A tryptophan, the only aromatic residue of the site, lies beside an exposed β-strand of the target, protein-L-isoaspartate O-methyltransferase from Chromobacterium violaceum. A 66-residue minibinder is edited stepwise against this surface. All structures and outcomes here come from computation, and none from an assay.

Target sequence: MAAPLTPNAQAYGMLSERTRRRMSDRLRQHGISDERVLSAMHEVPRHLFVDQALATRAYDDVSLPIGHGQTISQPLTVARMTELLIQGRQPGKILEVGTGCGYQTAVLLKTGAEVYSIERLGAILDQARRNLRAAKLVHARLVHGDGNAGLPEAAPFDGIIITAAARAVPAPLVDQLAEGGRMVLPLGDAEQHLWLLEKTAQGLQKTRLDPVKFVPLLGGRG

Starting binder sequence: VKLELLPAGGRYWLVVEFDAATSGLARRRRRARRIAREFARQGTNEDQLRFFRRNRERLEAWLRSP

Here is the predicted structure of the unmutated complex.
């Protein structure tokens, strides 16, 4: 006979499973096809990355506030960016700019990526460490720093994902991207689109994708 | 479809910009790779800049053509 579960733990377990399956089905319905991405999205306990008061909304396809003017992105946005970054190849070494609450970090870890993640705001990074520990996903290198500078000592990266809107592709991050590597980022100001940048031996190709809405990419450390 | 130059790391990167909705994207990407190879074959940074300035509009038209 299994040990009795507390009512809250049992309720979360049942709700999370049905709710996670619903989220995964929605992602597939909206074009997410990489099974590694779908599996990662299903397995990561997204509710641990939001305020407890918002936990029942965690698996809806919405962005939610996480404090300090930041948000956790919609599940579809996270899945789409992850898929763009890894589709058709091994995830490899990935730099994340903008750790936020750690949810995108967790998804990347679940795909098998070697993850380095930079957050400019110390208080947010501290929260991300707690969230990732709670989710038992503690293998990422988390750095308090200026995301525009990247992490040259760990470069090159097979993938770079930026979770705040830039006005232009950051030149230092292009330098840190491996040949054959990909960068996924929102570009724009009032109107923003997601972009896929691909680095080849001879040049760069960038492709404008879906409209999106992210907080601005800011410089410095806070 | 646009061609841009991005200075980074003491060199120029030729950047080709696409829209995901563009028809014939695979063909246009092949054309882009040919342009990038020709750009890379220019000698100095100055030669690359000259190549870009001289050819940008013509190459953009070719990239856009059916």
């Amino acid at each position: 006979m299994a040990a009795p579960l507390t009512p809250n733990a049992q309720a979360y377990g049942m709700l999370s499973e049905r709710t996670r399956r619903r989220m995964s089905d929605r992602l597939r319905q909206h074009g997410i096809s990489d099974e590694r991405v779908l599996s990662a999205m299903h397995e990561v306990p997204r509710h641990l990355f939001v305020d407890q008061a918002l936990a029942t909304r965690a698996y809806d396809d919405v962005s939610l506030p996480i404090g300090h003017g930041q948000t956790i992105s919609q599940p579809l946005t996270v899945a789409r960016m992850t898929e763009l970054l890894i589709q058709g190849r091994q995830p490899g070494k990935i730099l994340e700019v903008g750790t936020g609450c750690g949810y995108q970090t967790a998804v990347l870890l679940k795909t098998g990526a070697e993850v380095y993640s930079i957050e400019r705001l110390g208080a947010i990074l501290d929260q991300a460490r707690r969230n990732l520990r709670a989710a038992k996903l503690v293998h990422a290198r988390l750095v308090h720093g200026d995301g525009n500078a990247g992490l040259p000592e760990a470069a090159p990266f097979d993938g770079i994902i930026i979770t705040a809107a830039a006005r232009a592709v950051p030149a230092p991050l292009v330098d840190q991207l491996a040949e054959g590597g990909r960068m996924v980022l929102p570009l724009g100001d009032a109107e923003q689109h997601l972009w896929l940048l691909e680095k080849t031996a001879q040049g760069l190709q960038k492709t404008r994708l879906d409209p999106v809405k992210f907080v601005p990419l800011l410089g410095g450390r806070g | 479809v646009k061609l841009e130059l991005l200075p980074a790391g003491g060199r120029y990167w030729l950047v080709v910009e696409f829209d995901a909705a563009t028809s014939g994207l695979a063909r246009r990407r092949r054309r882009a790779r040919r342009i990038a190879r020709e750009f890379a074959r220019q000698g100095t940074n100055e030669d690359q800049l000259r190549f870009f300035r001289r050819n940008r509009e013509r190459l953009e038209a070719w990239l856009r053509s059916p």

In the starting model, the binder's second strand and the following loop pair through backbone hydrogen bonds with target L204, K206 and R208. Its first strand lies against target A171 and V174, and its first helix reaches target E198, Q202, Q205 and T207.

Step 1 makes R64A in the binder's second helix, where the arginine has no lasting contact with the target. The sequence containing R64A is predicted to bind about as tightly as the start, and the edit is not kept. The alanine is equally uninvolved, consistent with a position outside the interface, although a few contacts shift elsewhere.

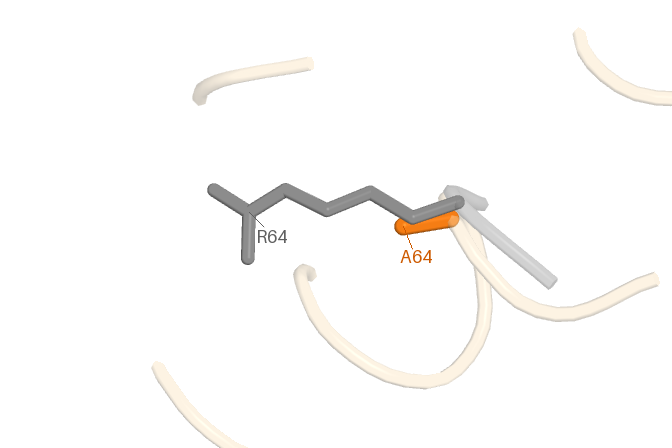
R64A, with the old side chain gray and the new one orange; target residues, blue in close-ups, are too distant to appear here. The close-ups each come from a single predicted structure, whose polar contacts are dashed; only those that persist from model to model count as bonds in the text.

Step 2 makes F18H in the second strand, where the phenylalanine rests against target Q205 and T207 and pairs its backbone with K206 and R208. Predicted affinity is essentially unchanged, and F18 stays. The histidine preserves the pairing and the T207 contact and hydrogen-bonds to Q205, suggesting that either ring suits this polar surface.

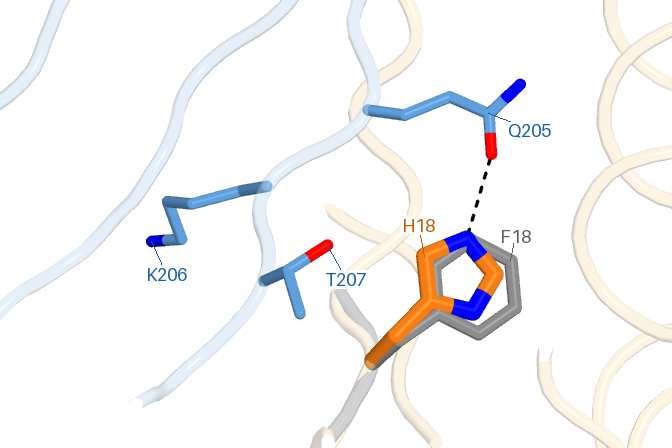
F18H beside target Q205, K206 and T207.

Step 3 makes W13E in the second strand, replacing a ring that covers target K199, G203 and L204. The edit greatly weakens the modelled interaction and is discarded. The binder can no longer be placed reliably, so there are no new contacts to describe. A small, charged side chain probably cannot replace the broad surface of the indole.

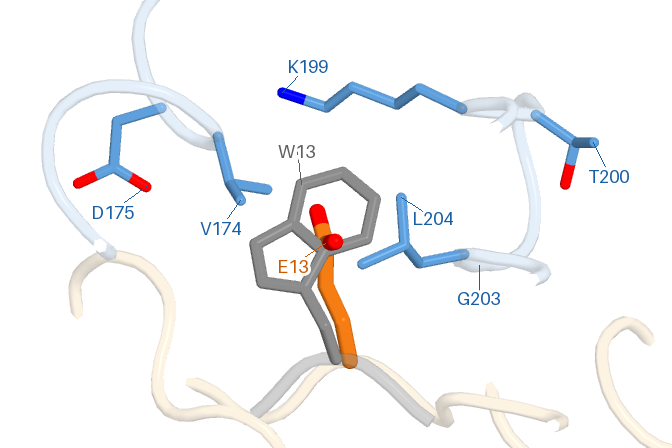
W13E among target V174, D175, K199, T200, G203 and L204.

Step 4 makes F52L in the second helix, at a residue with no persistent target contact. Of the two, the starting design is the better predicted binder by a slight margin, and it is retained. The leucine also stays off the target, while binder R29 loses its hydrogen bond to target T207. Altered packing within the binder may be responsible.

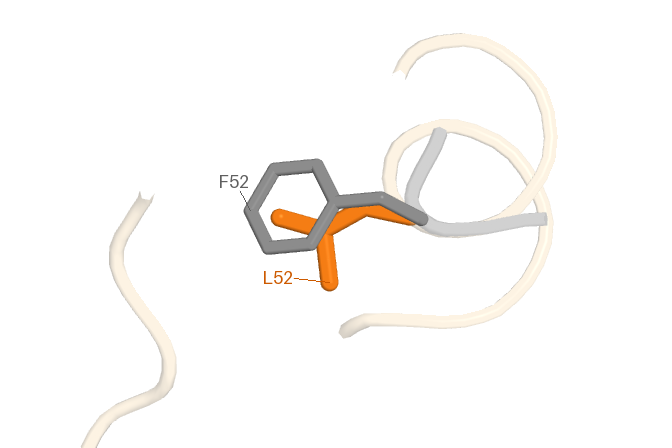
F52L, with no target residue near enough to draw.

Step 5 makes P7E in the first strand, where the proline only grazes target A171. Per the model, P7E probably enhances recognition slightly, and the variant becomes the best design so far. The glutamate remains just as peripheral, while binder A8 gains contact with target V174 and binder G9 loses its backbone hydrogen bond to target D175. The benefit may come from removing proline, which fits poorly in strands.

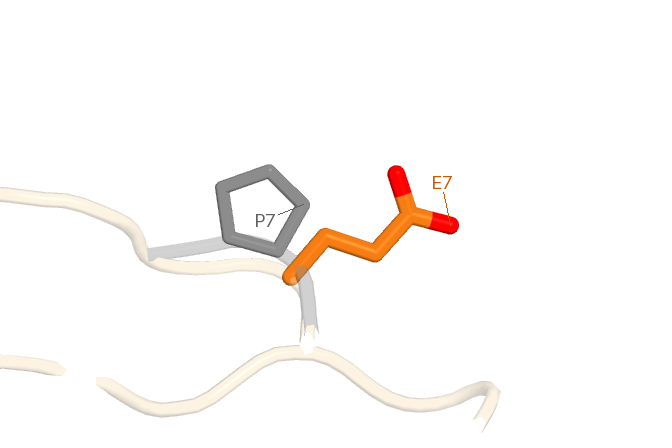
P7E, with no target residue within drawing range.

Step 6 makes R29K in the first helix, where the arginine forms a salt bridge with target E198 and hydrogen bonds to Q205 and T207. The sequence containing R29K is predicted to bind more tightly, and the edit is carried forward with P7E. The lysine keeps the salt bridge, lies against Q205 and makes a backbone hydrogen bond with it. Its compact charged tip may fit here better than a broad guanidinium group.

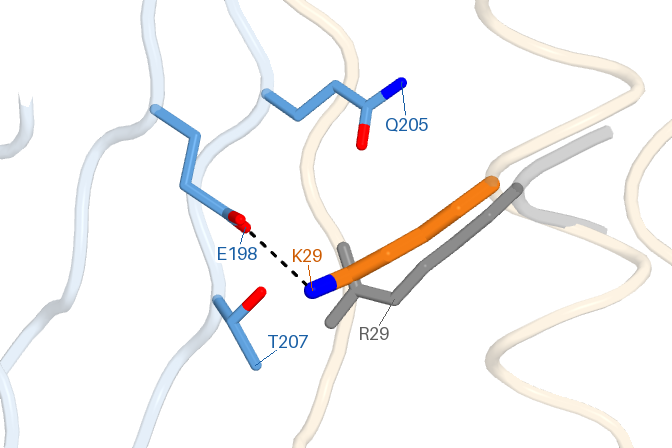
R29K facing target E198, Q205 and T207.

Step 7 makes W13S, removing a ring that now touches target K199, Q202, G203 and L204. Computed affinity is reduced, and W13 stays. The serine holds no stable contact, and binder A8 parts from target A171 and V174. Since a neutral replacement also does worse, lost ring surface is a likely cost common to serine and glutamate.

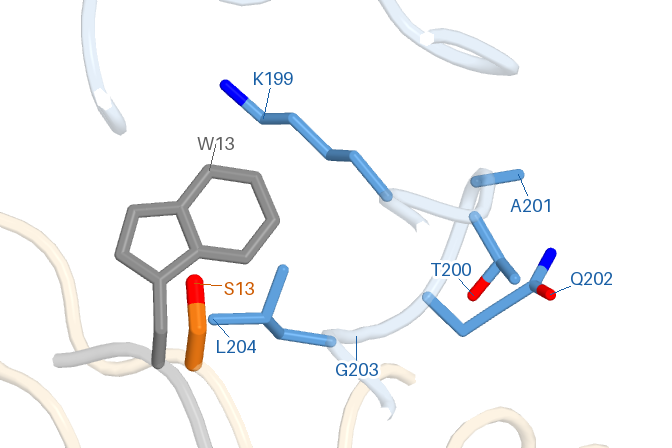
W13S beside the target segment from K199 to L204.

Step 8 makes E17D in the second strand, where the glutamate leans on target W195 and K206. The edit leaves the predicted interaction about as strong as before and is not adopted. The shorter aspartate gives up that packing for a salt bridge with K206, and the changes plausibly offset each other.

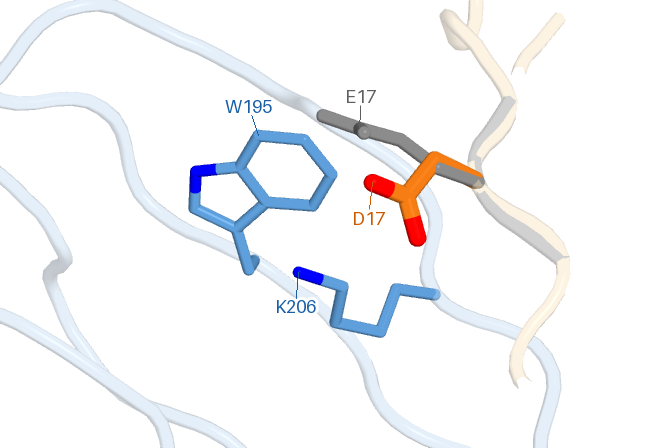
E17D with target W195 and K206.

Step 9 makes R11W in the second strand, where the arginine has only marginal contact with target A201. Between this variant and the best design so far, the variant is by far the poorer predicted binder, and it is dropped. The tryptophan merely brushes target Q202, which gains hydrogen bonds with binder L14 and Q48 but loses contact with binder A36 and R37. The bulky ring may disturb the fit around this loop, though the contacts do not explain so large an effect.

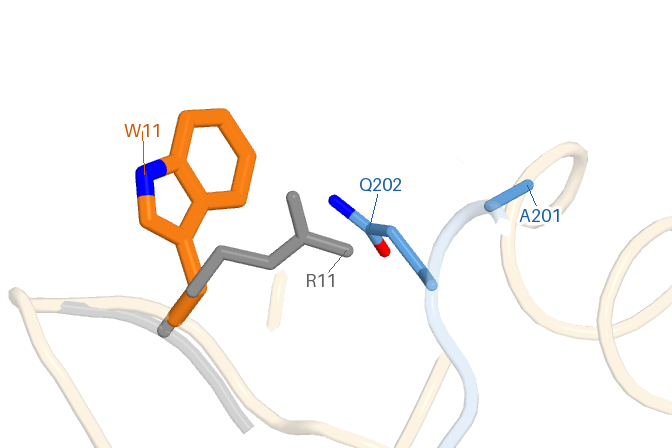
R11W near target A201 and Q202.

Step 10 makes G9Y in the loop between the binder's first and second strands, where the glycine lightly touches target D175. Per the model, G9Y probably impairs recognition severely, so G9 is retained. The tyrosine contacts target A171 and D175 and hydrogen-bonds to the A171 backbone. However, binder E4, L6 and A8 lose their respective contacts with target K206, V174 and A171. The turn may need the small size or backbone freedom of glycine to keep the first strand seated.

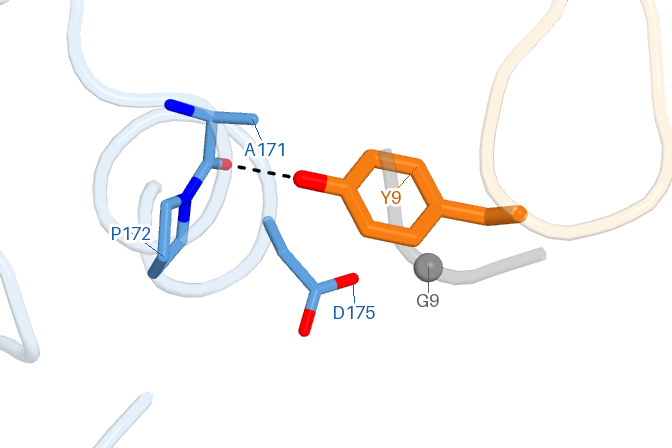
G9Y next to target A171, P172 and D175.

Step 11 combines W13Y and A21R. The tryptophan covers target K199, Q202, G203 and L204, while the alanine, in the loop after the second strand, has no regular target partner. The sequence containing both edits is predicted to bind more tightly and becomes the best design so far. Binder Y13 contacts target V174, K199 and Q202 and hydrogen-bonds to K199, whereas binder R21 sits near the like charge of target R208. A ring with a hydroxyl offers the readier chemical explanation, but neither edit is tested alone, so neither can be credited.

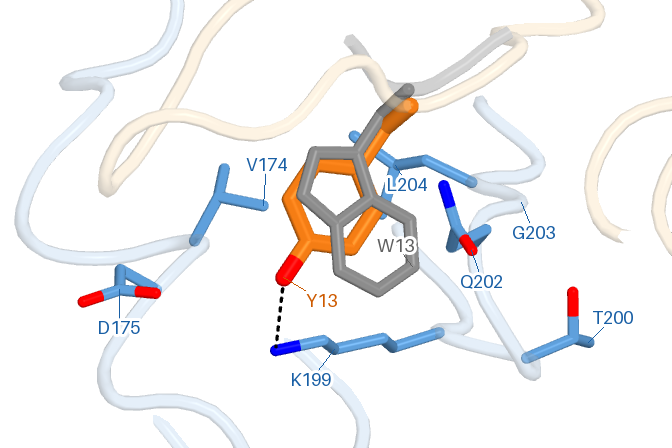
W13Y among target V174, D175, K199, T200, Q202, G203 and L204.

Step 12 makes L6E in the first strand, where the leucine sits against target V174. Modelled affinity is about the same, and L6 stays. The glutamate instead forms a salt bridge with target K206, while binder A8 takes up contact with V174. These gains may compensate for the lost hydrophobic contact.

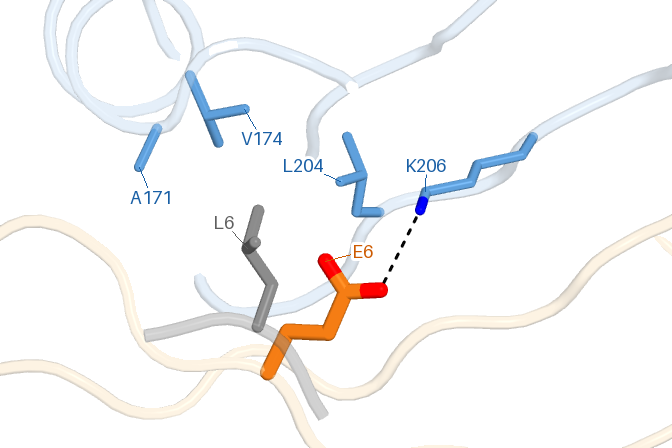
L6E with target A171, V174, L204 and K206.

Step 13 makes A8H in the first strand, where the alanine abuts target A171. The edit weakens the predicted interaction and is set aside. The histidine touches target A171, P172 and D175 and hydrogen-bonds to D175, while binder Y13 switches its hydrogen bond from target K199 to D175. As at position 9, a larger residue adds local contacts but may upset the surrounding fit.

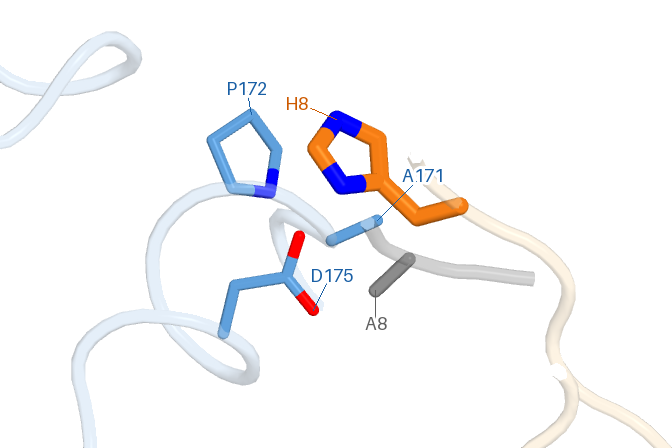
A8H against target A171, P172 and D175.

Step 14 makes K29R, restoring arginine where the lysine forms a salt bridge with target E198 and hydrogen bonds with Q205 and T207. Of the two, the better predicted binder is the best design so far, and K29 remains. The arginine hydrogen-bonds to Q205 and T207 but lacks the salt bridge. Arginine did make that bridge before step 6 and was still less favored, so overall fit is a likelier explanation than the bridge alone.

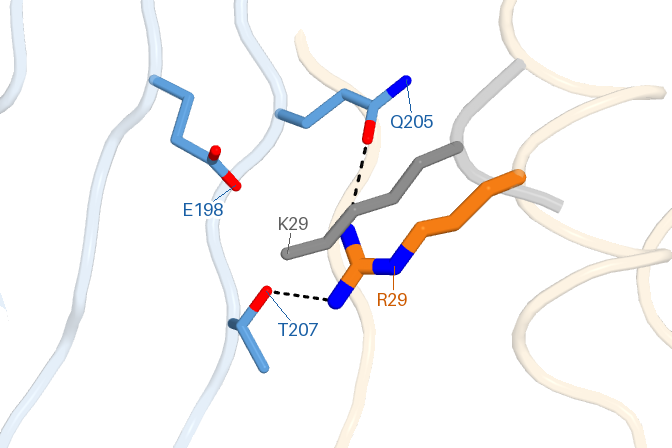
K29R facing target E198, Q205 and T207.

The best design overall is that of step 11, carrying P7E, W13Y, A21R and R29K. It is predicted to bind far better than the start, and its interface is modelled with confidence.

Final binder sequence: VKLELLEAGGRYYLVVEFDARTSGLARRKRRARRIAREFARQGTNEDQLRFFRRNRERLEAWLRSP

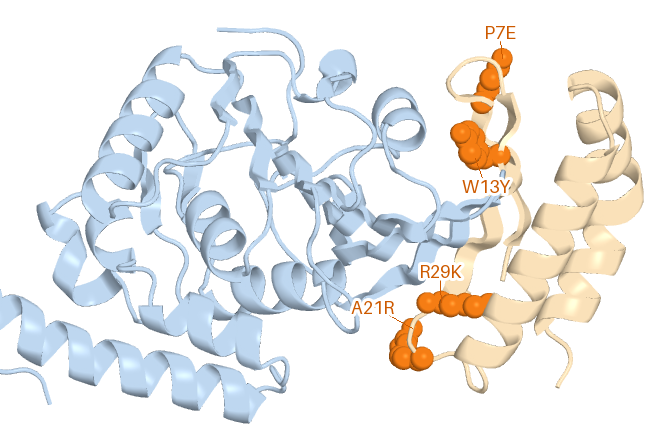
The final complex, with the target pale blue, the binder pale orange and the side chains that differ from the start as orange spheres.

Against this target, the predictions favor a binder whose strand pairs with the backbone from target Q202 to R208, here through binder L14, V16, F18 and A20. Binder V15 lies against target L204 and K206, and binder D19 forms a salt bridge with target R208, although neither is varied. The clearest side-chain preferences are an aromatic ring at binder position 13, against target K199 and Q202, and lysine rather than arginine at position 29, facing target E198, Q205 and T207. Tyrosine at position 13 is favored over tryptophan only as tested, together with A21R, and glutamate is slightly preferred to proline at position 7.

The models tolerate glutamate at binder position 6, aspartate at 17 and histidine at 18, without clear gain. They disfavor serine or glutamate at 13, tryptophan at 11 and, slightly, leucine at 52. Beside target A171 and D175, they favor keeping binder A8 and G9 small, even though larger rings there touch more of the target.